# Mutating a minibinder against an SCP2 domain-containing protein

The target was an SCP2 domain-containing protein from Candidatus Lokiarchaeota.

Target sequence: MVDEALKAKLAEKVDEGSLTPADIPDYMALFVQICNENEEVQEEVEGWDRTFQFSIEGSANLWMKIAGGKFSTASGDIPEPDVTLEFDSDTAVGIFSGEIDATQAYMNNELKVIGALPDAVKFRTLTELVRDELEE

Starting binder sequence: NRERERERLRERYLERFNEAREDGDLEALRQIAFDIFEFFAEGDYTDEDAEFFQELSEEISERISELQ

Co-folded model of the target and the binder:
């Protein structure tokens, strides 16, 4: 179930470029809510079970799990993640908001990927699909 | 011959990397990293391509870290 008040609030912050590192936990909660209901996301993750560790310098770490199309998230670390994305909090916000291109961040070592690079690429696709829904 | 074309692509990437690595050419290394990320984003690759480009991306990242 998507929290419509949270969605409206964060959609405005993304549109205005005012998303901050303090918003990251709320953004990830909304991200997961949208991904659980969005048909394009569900098609994208069909048969794709993964755990992501987000190691964020300057903010609390978070993880995300995708199993059978079900997304979940929490603060902290998950043991033995399939993919670890390492970045500072400003880079993480920029990637979520679309102000920073993930490919550009990767080439500049601002986004470090531990694990399969195609999985990080698919995560970028998921961020794009979520942003597309926020712009509706 | 799609397989021969894929082999030639991998050979060209390896040659680009070896030259950039030996020259310490940070900009060339960054461009290769960009191209590999976009290669995976296009989605038209075999398991053999995935293994090759994954290993190459890790070598590139290591070399960039040495140079920065």
């Amino acid at each position: 179930m998507v929290d419509e008040a949270l969605k409206a609030k964060l959609a405005e912050k993304v549109d205005e470029g005012s998303l901050t590192p303090a918003d990251i936990p709320d953004y990830m909660a909304l991200f997961v809510q949208i991904c659980n209901e969005n048909e394009e996301v569900q098609e994208e993750v069909e048969g794709w079970d993964r755990t992501f560790q987000f190691s964020i310098e300057g903010s609390a770490n978070l993880w995300m799990k995708i199993a059978g199309g079900k997304f979940s998230t929490a603060s902290g670390d998950i043991p033995e993640p399939d993919v670890t994305l390492e970045f500072d909090s400003d880079t993480a916000v920029g990637i979520f908001s679309g102000e920073i291109d993930a490919t550009q961040a990767y080439m500049n070592n601002e986004l470090k990927v531990i694990g399969a690079l195609p999985d990080a690429v698919k995560f970028r696709t998921l961020t794009e699909l979520v942003r597309d829904e926020l712009e509706e | 011959n799609r397989e021969r074309e894929r082999e030639r692509l991998r050979e060209r990437y390896l040659e680009r990397f070896n030259e950039a690595r030996e020259d310490g050419d940070l900009e060339a290394l960054r461009q290769i990293a960009f191209d590999i990320f976009e290669f995976f984003a296009e989605g038209d690759y075999t398991d053999e391509d995935a293994e090759f480009f994954q290993e190459l991306s890790e070598e590139i990242s290591e070399r960039i870290s040495e140079l920065q």

All structures and binding effects described here, however plausible, were computed rather than measured.

## Trial 1: Gln54→Asn and Ser61→Ala

Both mutations lay in binder helix 3. Gln54 hydrogen-bonded to the backbone of target Gly115 and Leu117 and rested against Ala116, while Ser61 grazed target Asn109. In the model, the pair appeared to leave the binder worse at binding the target.

Ala61 remained marginal, and Asn54 kept only the bond to Leu117. Being one carbon shorter, asparagine probably could not span both backbone sites. New contacts from binder Tyr45 and Ser57 did not compensate.

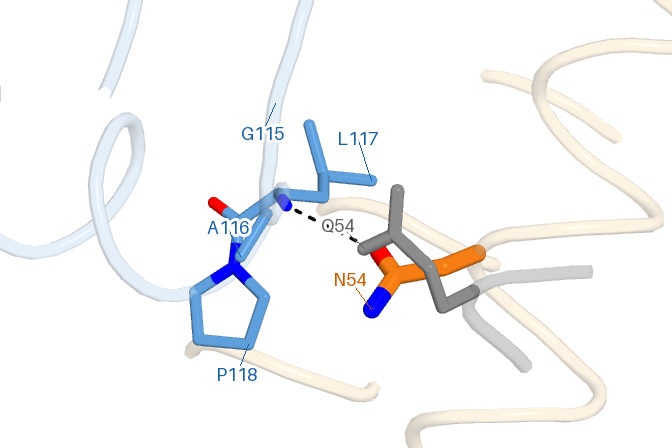
Gln54→Asn beside target Gly115, Ala116 and Leu117, with the old side chain gray, the new one orange and target residues blue. Each close-up shows one of several predicted models, with close polar atoms joined by dashes; the discussion ignores those that don't recur across predictions.

## Trial 2: Phe34→Leu and Gln54→Met

Phe34, in binder helix 2, lay against target Thr103 and Met107, and Gln54 supplied the two backbone bonds. The variant was predicted to engage the target far less strongly than the baseline, the best design so far.

No reliable binding arrangement emerged. Leucine offers less surface than an aromatic ring, and methionine lacks glutamine's amide, so either change could have been responsible.

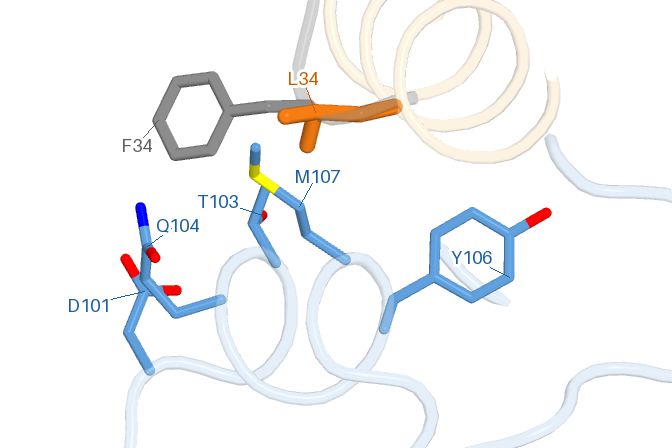
Phe34→Leu near target Thr103 and Met107.

## Trial 3: Phe37→Tyr and Gln54→Leu

Binder Phe37, in helix 2, touched five target residues: Thr103, Tyr106, Leu117, Val121 and Arg124. Gln54 held the Gly115–Leu117 backbone. Relative to the baseline, the mutations seemed to strongly disfavor formation of the modelled complex.

The binder could not be placed with confidence. Tyrosine may have pushed a hydroxyl into a largely nonpolar site, while leucine could not replace the hydrogen bonds of Gln54.

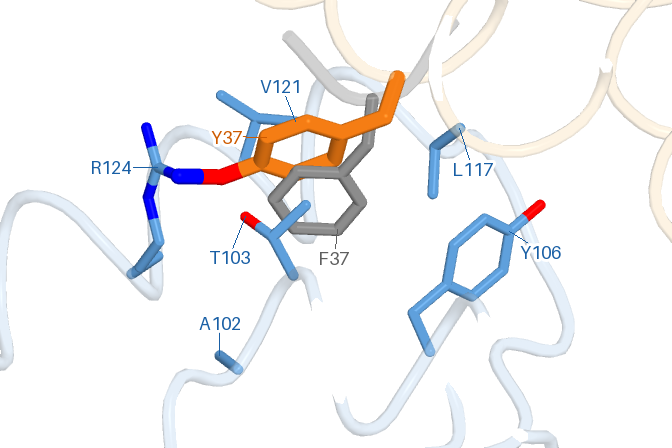
Phe37→Tyr among target Thr103, Tyr106, Leu117, Val121 and Arg124.

## Trial 4: Phe34→Met and Phe37→Tyr

These binder phenylalanines sat one helical turn apart and shared target Thr103, with Phe34 also covering Met107. With both replaced, the binder was predicted to underperform the baseline by a wide margin.

Again the model found no dependable complex. Tyr37 was common to this trial and the previous one, which cast suspicion on its hydroxyl, although it was never tested alone.

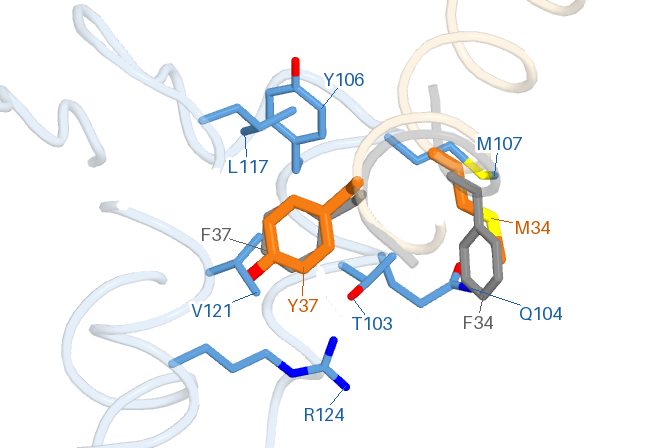
Phe34→Met and Phe37→Tyr facing target Thr103, Tyr106, Met107 and Val121.

## Trial 5: Phe37→Met and Tyr45→Phe

Binder Phe37 occupied the site between target Thr103 and Val121, and Tyr45, in a binder loop, only brushed target Pro118. The variant showed improved predicted binding and became the baseline.

Met37 kept all of the ring's partners except Arg124, and Phe45 settled against Pro118. Binder Phe40 gained target Val121, although binder Glu38 lost its hold on Thr103. A flexible methionine and a ring without its hydroxyl may together have fitted this nonpolar surface more closely.

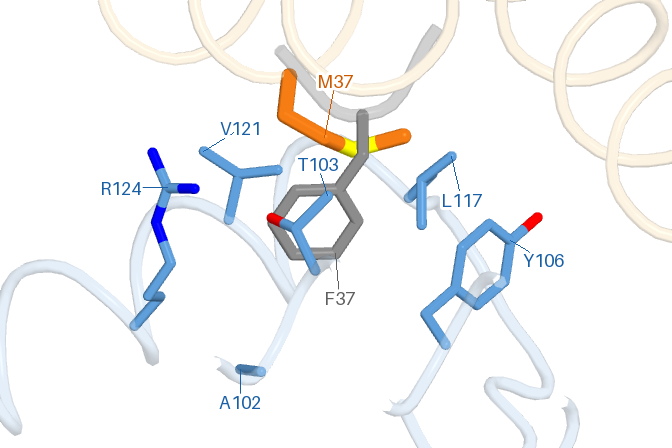
Phe37→Met among target Thr103, Tyr106, Leu117 and Val121.

## Trial 6: Glu58→Lys and Ile60→Leu

In binder helix 3, Glu58 skimmed target Tyr106, and Ile60 had no consistent partner. The computed outcome was a large loss of binding.

The binder shifted on the target. Lys58 met target Ala116 and Leu60 grazed Leu117, while binder Met37 lost target Thr103. The charge reversal or altered helix packing may have caused the movement, but the contacts did not reveal which.

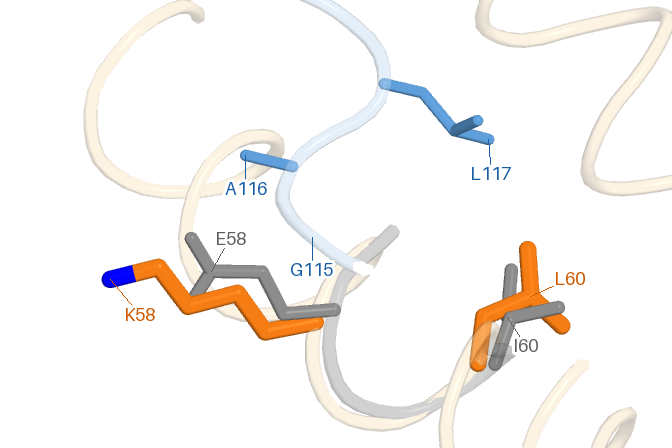
Glu58→Lys and Ile60→Leu near target Gly115, Ala116 and Leu117, with the old binder superimposed on the new pose.

## Trial 7: Phe34→Tyr and Ser57→Ala

Binder Phe34 now rested on target Asp101 and Thr103, and Ser57, in helix 3, on target Tyr106. In the model, these mutations appeared to make the binder better at binding, and both were carried forward.

Tyr34 hydrogen-bonded to target Asp101 and Gln104 while packing against Asp101, Thr103 and Met107. Here a hydroxyl had polar partners within reach, a plausible source of the gain. Ala57 kept the Tyr106 contact and may also have helped, since alanine favors helices.

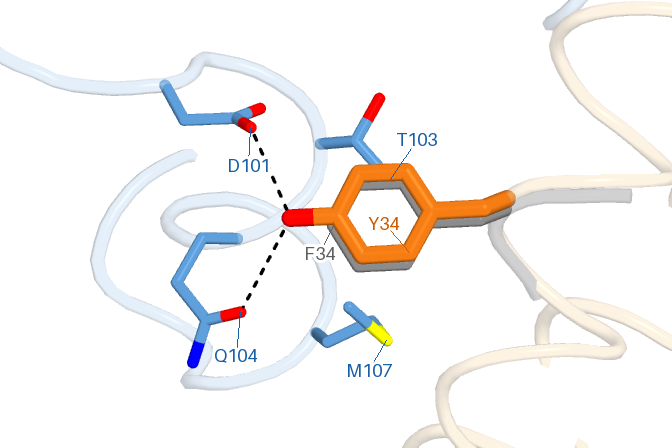
Phe34→Tyr beside target Asp101, Thr103, Gln104 and Met107.

## Trial 8: Phe40→Asn and Ala50→Met

Phe40, in binder helix 2, covered target Leu117, Pro118 and Val121, while Ala50, in helix 3, lay just within reach of Pro118. The variant was expected to engage the target far more weakly than the baseline.

No trustworthy complex was obtained. Small, polar asparagine was probably a poor cover for three hydrophobic residues, and Met50 may have added crowding.

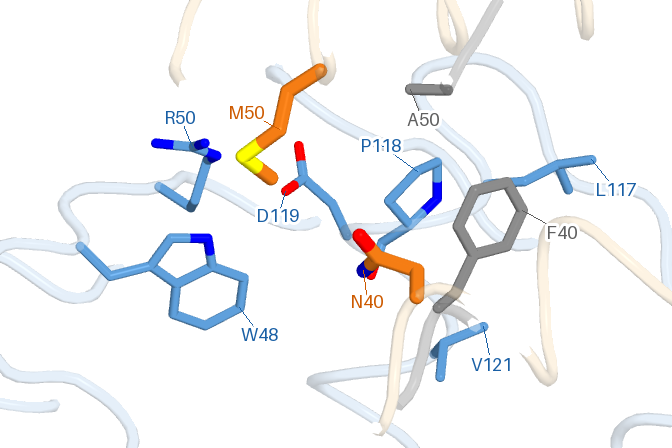
Phe40→Asn and Ala50→Met around target Leu117, Pro118 and Val121.

## Trial 9: Met37→Arg and Glu58→His

Binder Met37 nestled among target Thr103, Tyr106, Leu117 and Val121, whereas Glu58 hardly reached Tyr106. Compared with the baseline, the pair seemed to weigh heavily against complex formation in the model.

The binder's position was left uncertain. Arginine would bring a positive charge into a hydrophobic site next to target Arg124, a likely penalty, though His58 could have contributed.

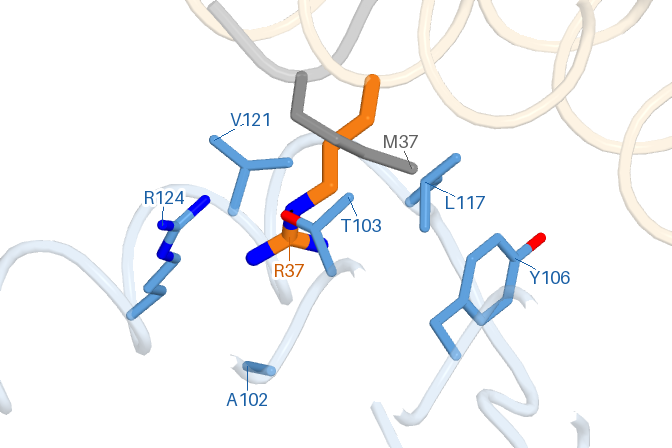
Met37→Arg among target Thr103, Tyr106, Leu117, Val121 and Arg124.

## Trial 10: Phe40→Met and Ile64→Ser

Binder Phe40 spanned target Leu117, Pro118 and Val121, and Ile64, in helix 3, leaned on target Met107. With these mutations in place, the binder fell short of the baseline in predicted binding.

Met40 retained the same three partners, but Ser64 scarcely reached Met107. Binder Tyr34 lost target Gln104 and Met107, and Met37 lost Val121. Reduced hydrophobic coverage probably outweighed a new bond from binder Ser65 to target Asn109.

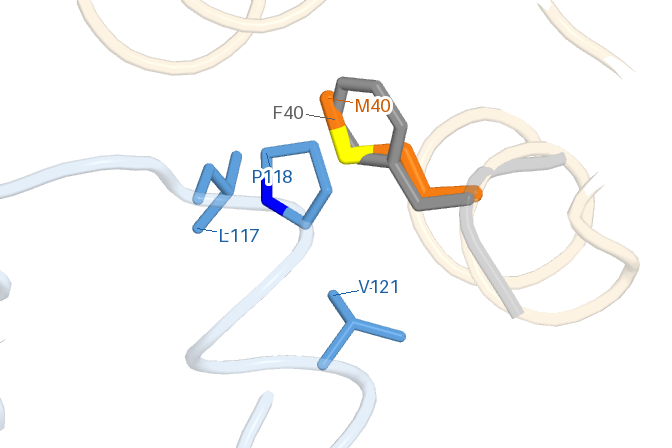
Phe40→Met against target Leu117, Pro118 and Val121.

## Trial 11: Phe40→Leu and Ala57→Gly

Binder Phe40 lay across the patch around target Pro118, and the methyl group of Ala57 touched target Tyr106. The variant showed reduced predicted binding.

Leu40 still reached all three patch residues, while Gly57 almost lost Tyr106. As in the previous trial, binder Tyr34 lost target Gln104 and Met37 lost Val121, suggesting that the Phe40 ring helped seat the whole helix. Glycine may also have destabilized helix 3.

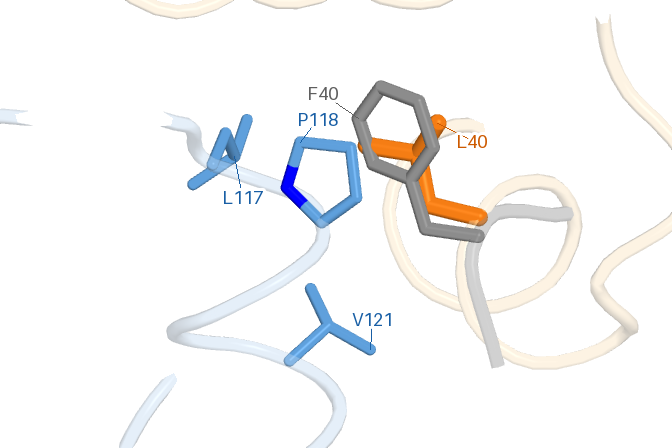
Phe40→Leu against target Leu117, Pro118 and Val121.

## Trial 12: Gln54→Ser and Ile64→Tyr

Binder Gln54 bonded to the backbone of target Gly115 and Leu117, and Ile64 contacted target Met107. The computed outcome was no real change in binding, and the baseline was kept.

Ser54 made neither backbone bond. Tyr64, however, retained Met107 and hydrogen-bonded to target Gln104, as did binder Arg30, while Tyr34 lost both partners. Binder Ser65 also gained a bond to target Asn109. Gains at one end of the interface may have offset losses at the other.

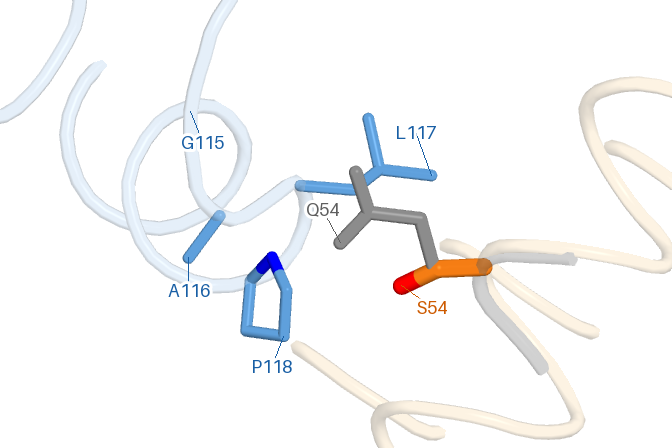
Gln54→Ser beside target Gly115, Ala116, Leu117 and Pro118.

## Trial 13: Met37→Phe and Ser61→Lys

Binder Met37 filled the site beside target Val121, and Ser61 now hydrogen-bonded to target Asn109 and the Met107 backbone. In the model, the pair appeared to leave the binder no better or worse at binding, so neither was adopted.

Phe37 regained target Arg124. Lys61 traded the hydrogen bonds for packing against Tyr106, Met107 and Asn109, and binder Glu58 bonded to Tyr106. Position 37 thus seemed to accept either hydrophobic residue, hinting that Phe45 had mattered in trial 5.

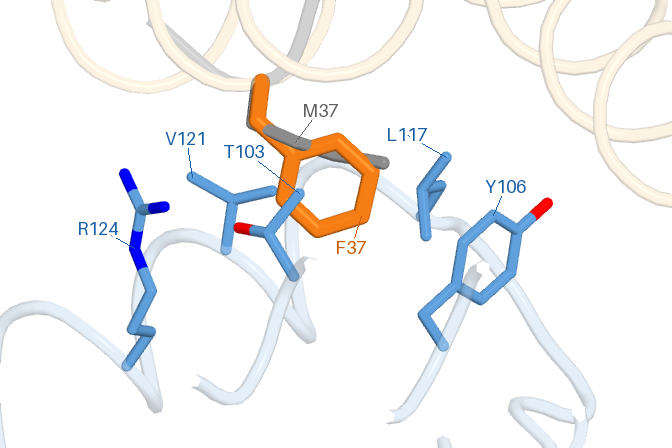
Met37→Phe among target Thr103, Tyr106, Leu117, Val121 and Arg124.

## Trial 14: Glu38→Lys and Ile64→Lys

Glu38, in binder helix 2, had formed a salt bridge with target Arg124 in the starting design but now only grazed it. Ile64 rested on target Met107. The variant was predicted to engage the target much less strongly than the baseline.

Lys38 found no stable partner. Lys64 bonded to target Asn109 and the Met107 backbone, but binder Tyr34 lost target Asp101 and Ala33 lost Met107. Repulsion between Lys38 and Arg124 may have unsettled helix 2.

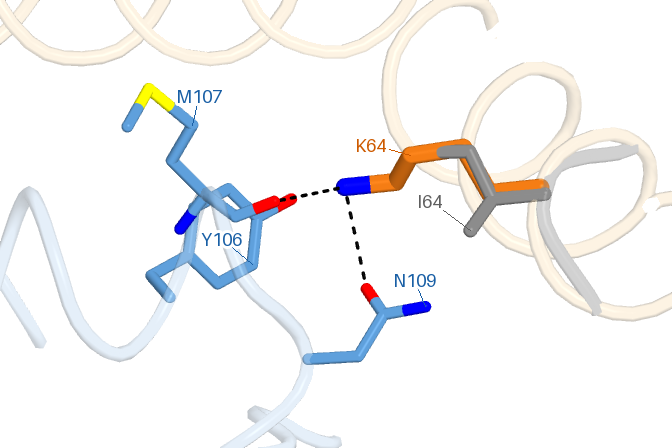
Ile64→Lys near target Tyr106, Met107 and Asn109, with the old binder superimposed on the new pose.

## Trial 15: Tyr34→Phe and Met37→Ile

Binder Tyr34 bonded to target Asp101 and Gln104, while Met37 touched Thr103, Tyr106, Leu117 and Val121. Relative to the baseline, the mutations seemed to disfavor the predicted complex.

Phe34 kept Thr103 and Met107 but lost both hydrogen bonds, consistent with a useful role for the hydroxyl. Ile37 kept all four partners, yet binder Phe40 lost Val121, so isoleucine's branched shape may have shared the blame.

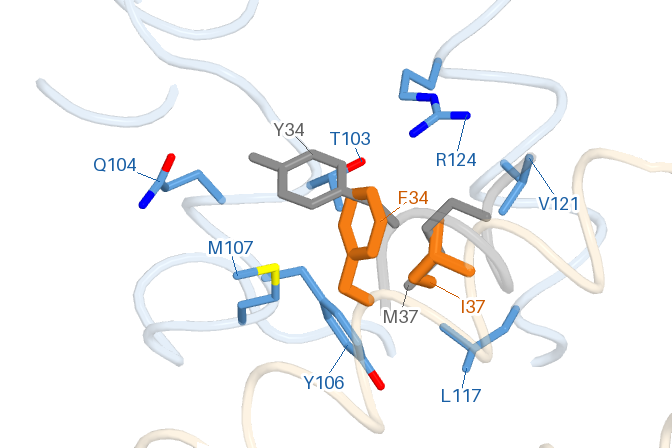
Tyr34→Phe and Met37→Ile facing target Thr103, Gln104, Tyr106, Met107 and Val121.

## Trial 16: Gln54→Glu and Ala57→Phe

Binder Gln54 bridged the backbone of target Gly115 and Leu117, and Ala57 sat against target Tyr106. With both mutations in place, the modelled binder greatly underperformed the baseline.

Glu54 bonded only to Leu117, as expected of a carboxylate that accepts but cannot donate hydrogen bonds. Phe57 touched target Tyr106, Met107 and Leu117, but binder Ser61 lost its bond to Met107 and Ile64 its packing there. The bulky ring may have wedged helix 3 away.

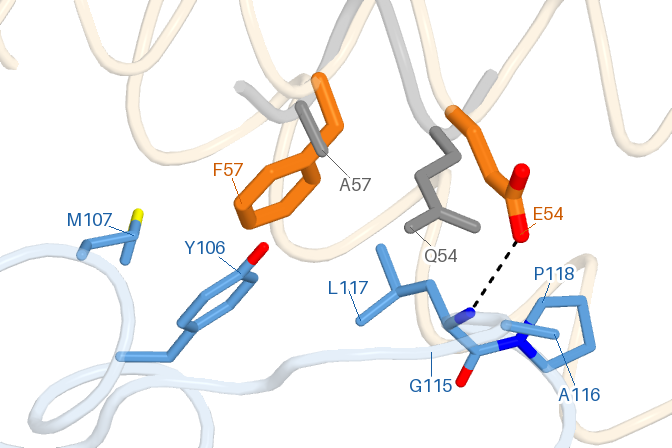
Gln54→Glu and Ala57→Phe near target Tyr106, Met107, Gly115 and Leu117.

## Trial 17: Met37→Ile and Gln54→Met

Binder Met37 and Gln54 both contacted target Leu117, the first through packing and the second also through a backbone bond. The variant showed sharply reduced predicted binding.

Ile37 retained only target Thr103 and Tyr106, and Met54 lay against Ala116 and Pro118 without hydrogen bonding. Binder Tyr34 and Ser61 each lost a bond as well. Releasing Leu117 from both sides probably loosened the wider interface.

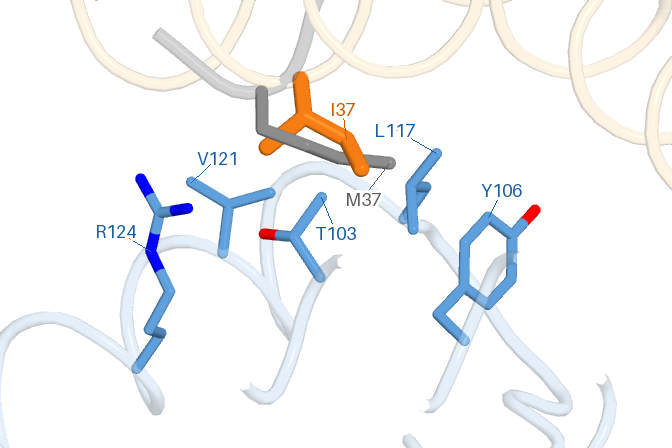
Met37→Ile among target Thr103, Tyr106, Leu117 and Val121.

## Trial 18: Gln54→Trp and Ser61→Met

Binder Gln54 and Ser61 supplied helix 3's hydrogen bonds, to target Gly115 and Leu117 and to Met107 and Asn109, respectively. The computed outcome was a loss of binding.

Trp54 covered target Gly115, Ala116 and Leu117, and Met61 packed against Tyr106 and Met107. All four bonds disappeared, as did that from binder Tyr34 to target Gln104. The added bulk apparently did not repay these losses.

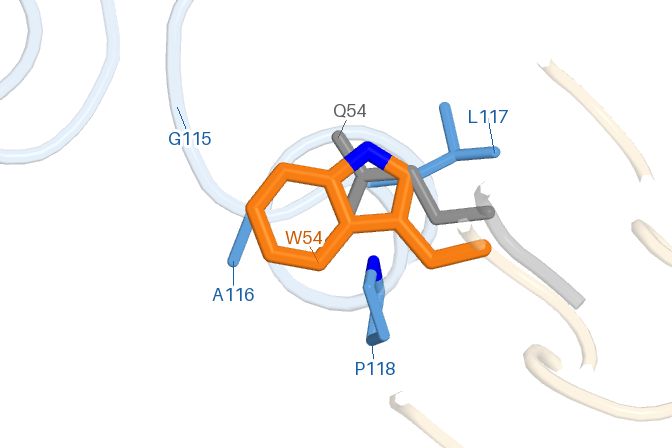
Gln54→Trp beside target Gly115, Ala116 and Leu117.

## The final design

The best design was the trial 7 variant, carrying Phe34→Tyr, Phe37→Met, Tyr45→Phe and Ser57→Ala. Its interface was modelled with confidence, and it was predicted to bind far better than the starting design.

Final binder sequence: NRERERERLRERYLERFNEAREDGDLEALRQIAYDIMEFFAEGDFTDEDAEFFQELAEEISERISELQ

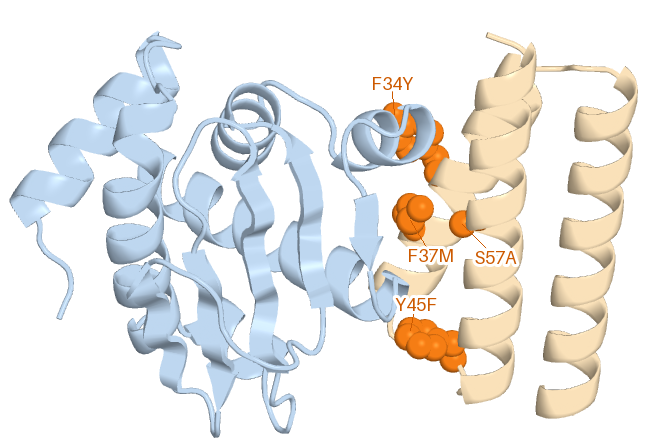
The final complex, with the target pale blue, the binder pale orange and side chains that differ from the start as orange spheres.

## What this target wants from a binder

Because mutations came in pairs, preferences at single positions remained inferences. The predictions favored a hydrophobic center: methionine or phenylalanine at binder position 37, among target Thr103, Tyr106, Leu117 and Val121, with phenylalanines at 40 and 45 covering the area around target Pro118.

Around that center, they favored polar groups with specific partners: binder Tyr34 for target Asp101 and Gln104, Gln54 for the Gly115–Leu117 backbone, and Ser61 for Asn109 and the Met107 backbone. Binder position 57 suited a small alanine against target Tyr106, and position 64 an isoleucine, or perhaps tyrosine, against Met107.

The predictions disfavored variants with tyrosine, arginine or isoleucine at binder position 37, nonaromatic residues at 34 or 40, glycine or phenylalanine at 57, or the loss of acidic residues at 38 or 58. Replacing Gln54 was tolerated only once, when new hydrogen bonds formed elsewhere.